User: Which surface of this superoxide reductase from Eubacteriales does the nanobody cover?

Target: MTNGNMKKMRFYRCPACGNLLFSTDDADVTCCGAKLTNLVMHKPDEENALQIEHSDGEWYITAPHEMHREHYISFVAFLAGDTMIVKKQYPEWGLDVRLPYIRHGMLLWYCTRDGLFYQNI

Starting nanobody: QVQLQESGGGLVQAGGSLRLSCAASGTTISRNPAGWYRQAPGKEREFVATITRLGNTNYADSVKGRFTISRDNAKNTVYLQMNSLKPEDTAVYYCAVLVYEGRGGGGPSEYWGQGTQVTVSS

Co-folded model of the target and the binder:
Amino acid sequence: MTNGNMKKMRFYRCPACGNLLFSTDDADVTCCGAKLTNLVMHKPDEENALQIEHSDGEWYITAPHEMHREHYISFVAFLAGDTMIVKKQYPEWGLDVRLPYIRHGMLLWYCTRDGLFYQNI
Amino acid sequence: QVQLQESGGGLVQAGGSLRLSCAASGTTISRNPAGWYRQAPGKEREFVATITRLGNTNYADSVKGRFTISRDNAKNTVYLQMNSLKPEDTAVYYCAVLVYEGRGGGGPSEYWGQGTQVTVSS
């Protein structure tokens, strides 16, 4: 998080249905009958790293990461200033995300196997 | 505007090979993800292979190691090389491209070809 109230954003993933949830501050979150805990953000390892490129006034985000129903990146989020952009991802198609070119933001992405990752850009 | 034309299908003996082609017009495949799906009679359309802008590939387990997706940017064409073909590979094969129209923030449009028949005899 770089600015404003984005420091208090919390993220949750329901293990039963796969739902992505977020709150703007601490909250009690329930999905599919279970209380969810705030996801811990990790720095990426080599397997979970994204390829991030600026081209034509956009961020282009790809990865060699596997994108199968049992193991894929299910969303990419971009937090910059007072704005959050979430790009839901689907298995079968490889990761290929375009975002507005806003410098000084944070990328977040969730691997269904390895959890939530982040990188400042 | 965006059009996809498949070719290269046909009848082949089990263990044989075919190469499918998908010629695109109205878009540049070097900037867009592309893929192949297939549908056998009475079955749902199933994923076969996809390729991203930077060349990252993804394959269904049933074809991994036997099929290869690639593209030729100069010809604006996507390929599916199918080796070691089995009767269960018999299906209509469809080419697909995800086309991003406009700048960041928007999702892509899906475009599909008409399909090409592949029949693998035992």

Reply: It covers several strands and their adjoining loops, including an acidic stretch around the target's Asp56 and Glu58 and a loop bearing Glu92, Trp93 and Gly94. Numbering is sequential along each chain, with no antibody scheme. All structures and binding outcomes here are computed, not measured.

User: What happens with R31G, T52I, N56Y and N58S together?

Reply: Predicted binding is reduced. Originally, binder Arg31 in CDR1 forms a salt bridge with target Asp56. In CDR2, Thr52 rests against target Gly94, Asn56 hydrogen-bonds to target Gln51 and Ala63, and Asn58 to target Met67, His68 and Glu92. The mutant cannot be placed reliably, so its contacts are unknown and no single mutation can be blamed.

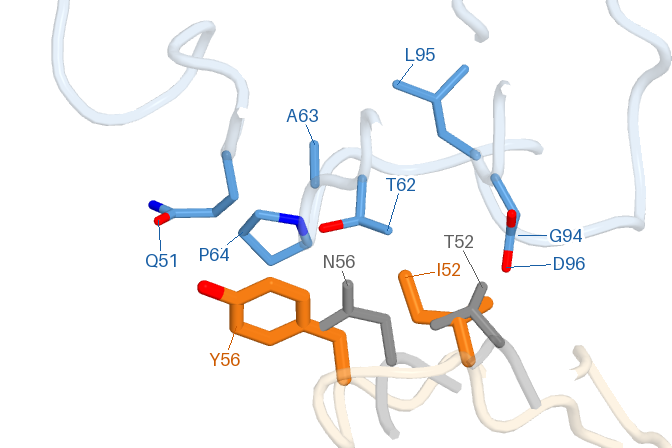
N56Y and T52I, with old side chains gray, new ones orange and target residues blue, including Gln51, Ala63 and Gly94. The close-ups each come from a single predicted structure, whose polar contacts are dashed; the text follows the consensus of the predictions, so the two can differ.

User: And T50F, N56G, Y100W and G104Y?

Reply: This set is predicted to destabilize the complex. Besides Asn56, it replaces binder Thr50 in CDR2, which hydrogen-bonds to the target's Glu92 backbone, and CDR3's Tyr100 and Gly104, which bond to target Asp96 and Glu58 respectively. Larger rings might crowd the interface, but without a dependable modelled arrangement that is a guess.

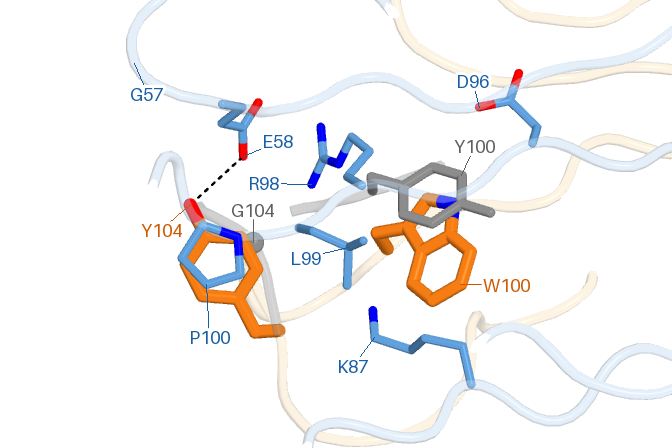
G104Y and Y100W near target Glu58, Asp96 and Arg98.

User: How about T52I, R53K, Y100G and G104Y?

Reply: Predicted binding is reduced, and the mutant's position is again uncertain. In the starting design, binder Arg53 in CDR2 pairs with target Glu53 and lies against Tyr60. Lysine keeps the charge with fewer hydrogen-bond donors, while glycine at binder position 100 removes the ring beside target Arg98. These effects cannot be separated.

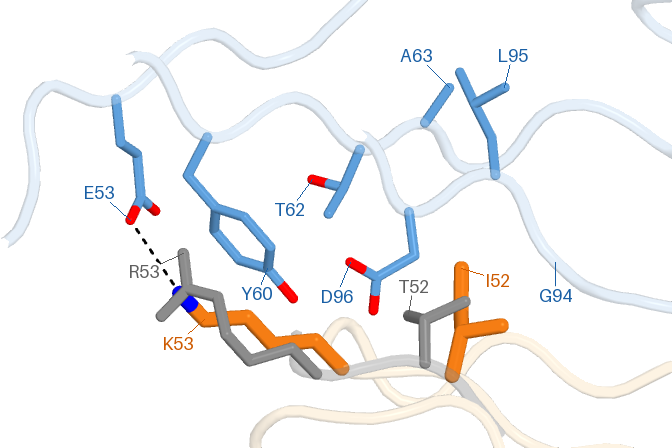
R53K and T52I near target Glu53, Tyr60 and Gly94.

User: What does N58S do alone?

Reply: It is predicted to destabilize the complex. Binder Asn58 hydrogen-bonds to target His68 and the backbones of Met67 and Glu92, linking separate loops. Serine is probably too short to span them, though the mutant gives no trustworthy structure to check.

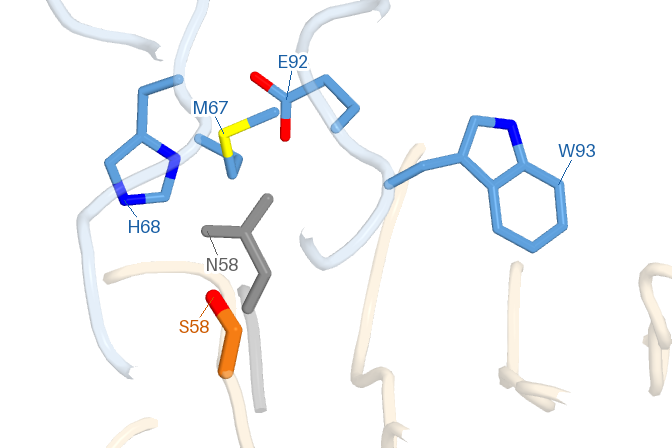
N58S near target Met67, His68 and Glu92.

User: And T52V?

Reply: Predicted binding is greatly improved. Binder Val52 keeps threonine's contact with target Gly94 and also meets Asp96. Nearby, binder Leu54 reaches target Glu53 and binder Gly105 bonds through its backbone to target Lys87, while binder Arg53 loses a backbone bond to Asp96. Valine swaps a hydroxyl for a methyl at similar size, suggesting this spot prefers a compact nonpolar group. Isoleucine appears only alongside other mutations, so its own effect is unknown. This becomes the best design so far.

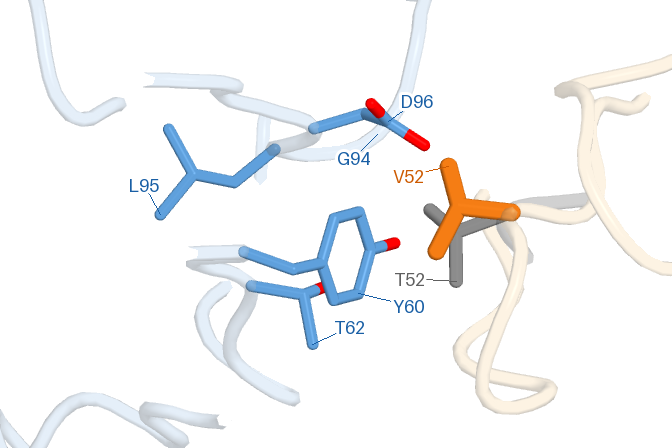
T52V near target Gly94 and Asp96.

User: What if A34T is added to that?

Reply: The result is reduced predicted binding. Either residue at this CDR1 position only grazes target Trp93. Binder Arg53 trades a hydrogen bond to target Ser55 for a backbone bond to Asp96, so the effect may be indirect. The mutation is not kept.

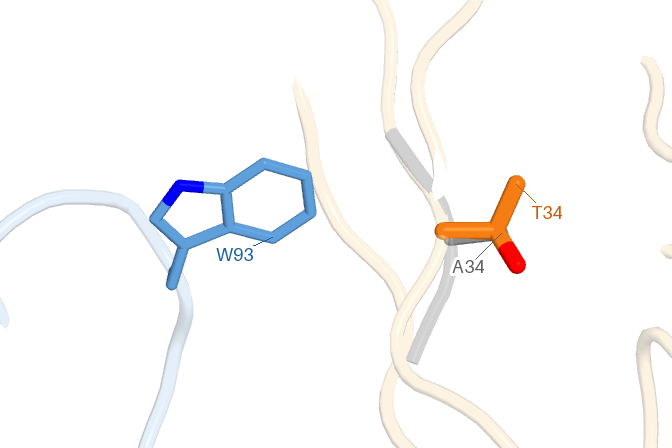
A34T beside target Trp93.

User: What about Y59N?

Reply: Predicted binding is essentially unchanged. Binder Tyr59 in CDR2 has only marginal contact with target His68, and asparagine makes a backbone hydrogen bond to it. Such a bond needs no particular side chain, which may explain the indifference. Tyrosine stays.

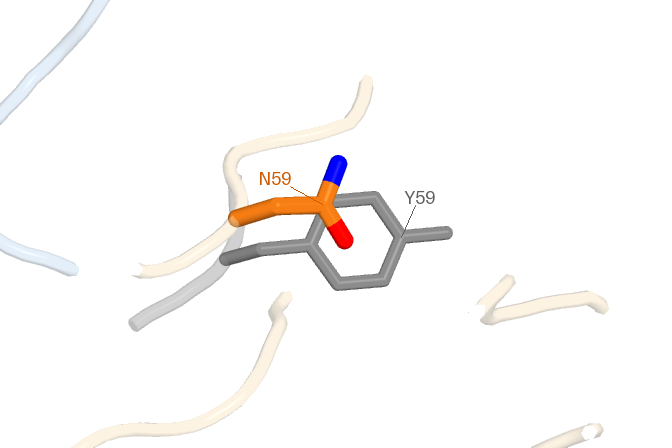
Y59N, with no target residue close enough to draw.

User: How does P108Y fare?

Reply: It is predicted to destabilize the complex. Neither residue at this CDR3 position contacts the target consistently. Binder Gly106 gains a backbone bond to target Lys87, and binder Asn56 loses touch with target Pro64. Proline's rigidity may help shape the loop, though the contacts offer no clear explanation.

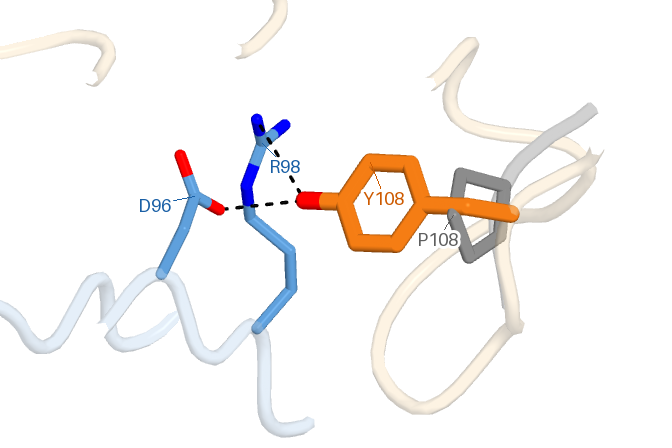
P108Y with target Asp96 and Arg98.

User: And G106Q, in the same loop?

Reply: It leaves predicted binding about the same. Glutamine, like glycine, merely brushes target Lys87, and binder Leu54 slips away from target Glu53. The added side chain appears to find no useful partner, so glycine stays.

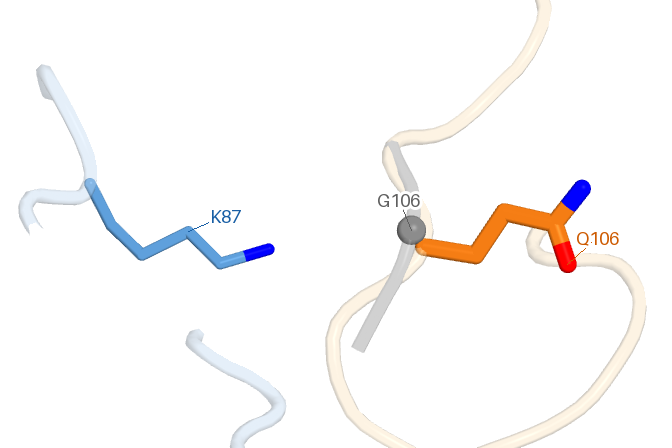
G106Q beside target Lys87.

User: What comes of R53G?

Reply: Predicted binding is reduced. In the best design so far, binder Arg53 forms a salt bridge with target Asp56, hydrogen-bonds to Ser55 and lies along Tyr60. Glycine offers only a backbone bond to target Asp96, and binder Asn56 loses its contacts with target Thr62 and Ala63. The long, positive side chain seems worth having here, despite the like charge of target Arg98 nearby.

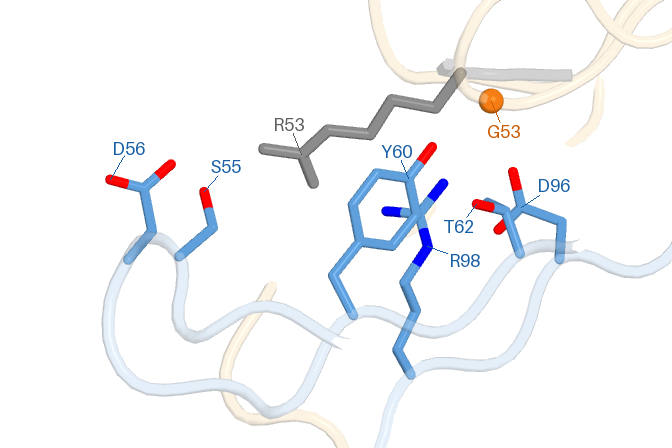
R53G near target Ser55, Asp56, Tyr60 and Arg98.

User: What about A34T, L54G, L98R and R103V together?

Reply: The combination is predicted to stabilize the complex. In CDR3, binder Arg103 hardly reaches target Glu58, whereas valine nestles against Glu58, Leu99 and Pro100. In CDR2, Gly54 gives up leucine's contacts with target Glu53, Tyr60 and Thr62 but bonds through its backbone to Tyr60. Binder Arg98 lies against target Trp93 as leucine does, Thr34 still only skims that ring, and binder Arg53 gains a salt bridge with target Glu58.

A closer fit is plausible, but no mutation can take the credit, and A34T alone is unfavorable in the earlier prediction. All four carry forward into the best design so far.

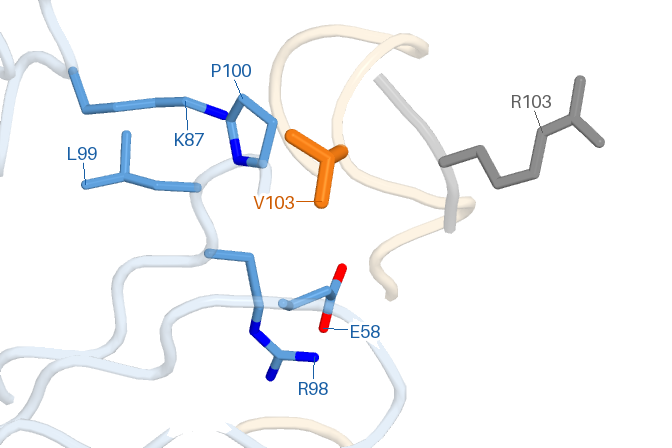
R103V near target Glu58, Leu99 and Pro100, with the old binder laid onto the new pose.

User: What does I29V do?

Reply: Predicted binding is effectively unchanged. Neither side chain at this CDR1 position has a lasting target contact, so trimming a carbon probably matters little. Isoleucine stays.

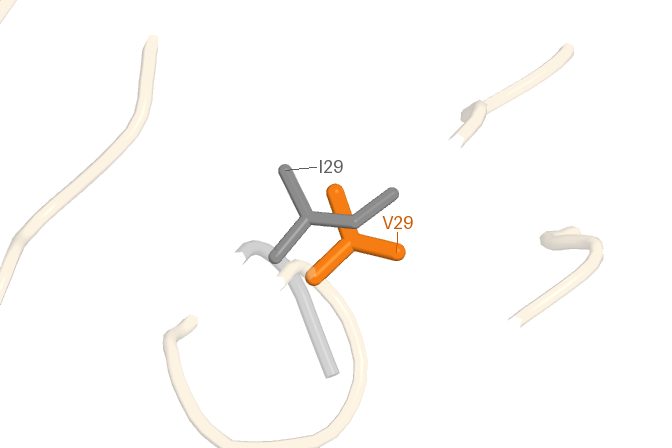
I29V, with no target residue near enough to show.

User: And Y100E?

Reply: It is predicted to destabilize the complex severely. Binder Tyr100 lies against target Arg98 and hydrogen-bonds to the Asp96 backbone. Glutamate instead forms a salt bridge with target Lys87 and a backbone bond to target Arg98, while binder Arg53 switches from target Glu58 to Glu53. The new charge pair apparently cannot replace what tyrosine provides, perhaps an aromatic face for arginine to rest on.

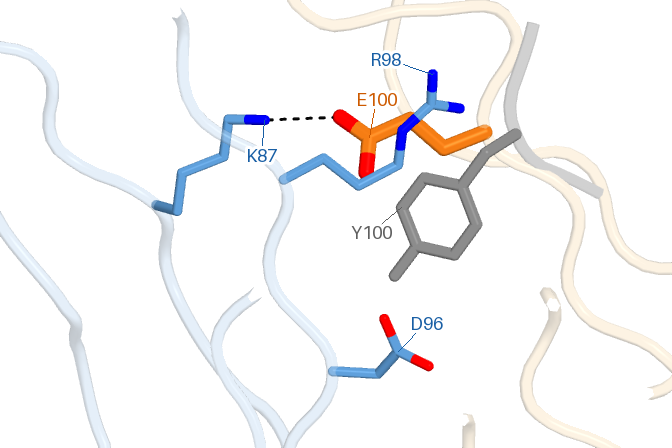
Y100E near target Lys87, Asp96 and Arg98.

User: How about G107Y?

Reply: Predicted binding is improved. Neither glycine nor tyrosine at this CDR3 position touches the target steadily, so contacts do not explain the gain. Replacing a flexible glycine might restrain the loop. The mutant becomes the best design so far.

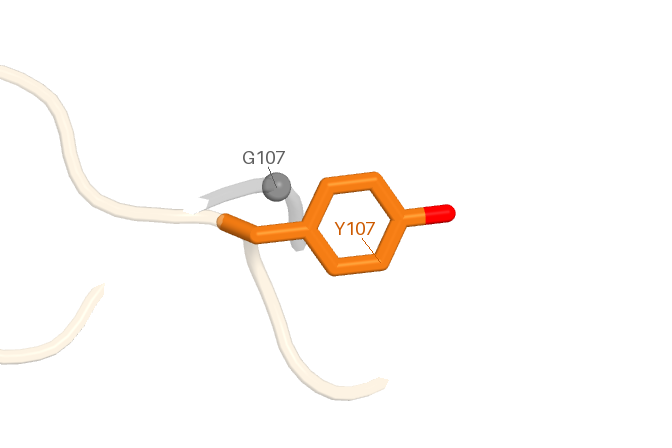
G107Y, with no target residue within drawing range.

User: And Y100H?

Reply: Here predicted binding is sharply reduced. Histidine still lies against target Arg98, but other contacts disappear: binder Arg53 with target Glu58, binder Gly54 with target Tyr60, and binder Val103 with target Gly57. Taken with the glutamate result, this suggests that tyrosine's larger ring helps seat the whole interface, and that simply touching the arginine is not enough.

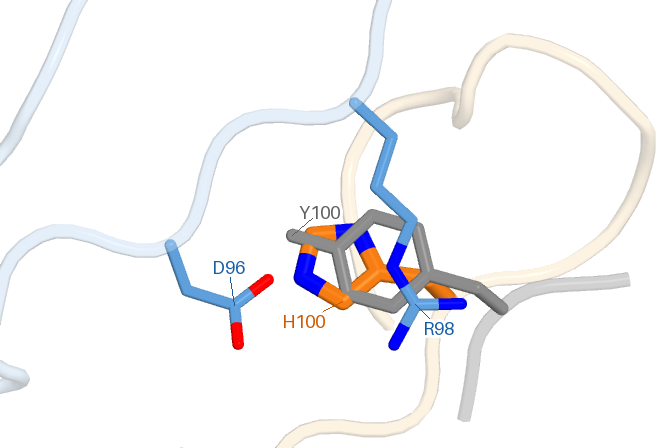
Y100H near target Asp96 and Arg98.

User: Which design is best overall, and what does this target want?

Reply: The best carries A34T, T52V, L54G, L98R, R103V and G107Y. Its predicted binding is greatly improved over the start, with moderate confidence in the modelled interface.

Final nanobody: QVQLQESGGGLVQAGGSLRLSCAASGTTISRNPTGWYRQAPGKEREFVATIVRGGNTNYADSVKGRFTISRDNAKNTVYLQMNSLKPEDTAVYYCAVRVYEGVGGGYPSEYWGQGTQVTVSS

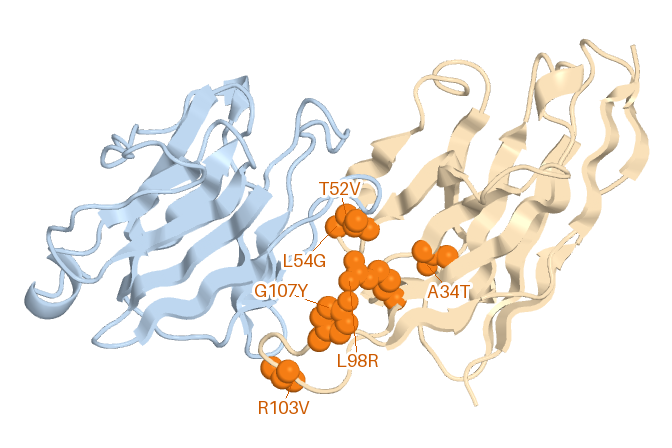
The whole final complex, with the target pale blue, the binder pale orange and side chains that differ from the start as orange spheres.

The predictions favor compact, nonpolar valine at binder position 52 against target Gly94 and Asp96, arginine at 53 near the acidic stretch, asparagine at 58 linking target loops, and tyrosine at 100 against target Arg98. Binder Pro33, Tyr37, Thr50, Ala96 and Arg98 surround target Trp93, while binder Arg31 and Asn56 supply polar contacts, though none is tested alone. Binder Gly54 and Val103 are supported only as part of a group. Away from direct contact, the predictions favor tyrosine at binder position 107 and proline at 108. They argue against shortening binder Arg53 to glycine or Asn58 to serine, and most strongly against replacing Tyr100 with glutamate or histidine, even when that creates a new salt bridge.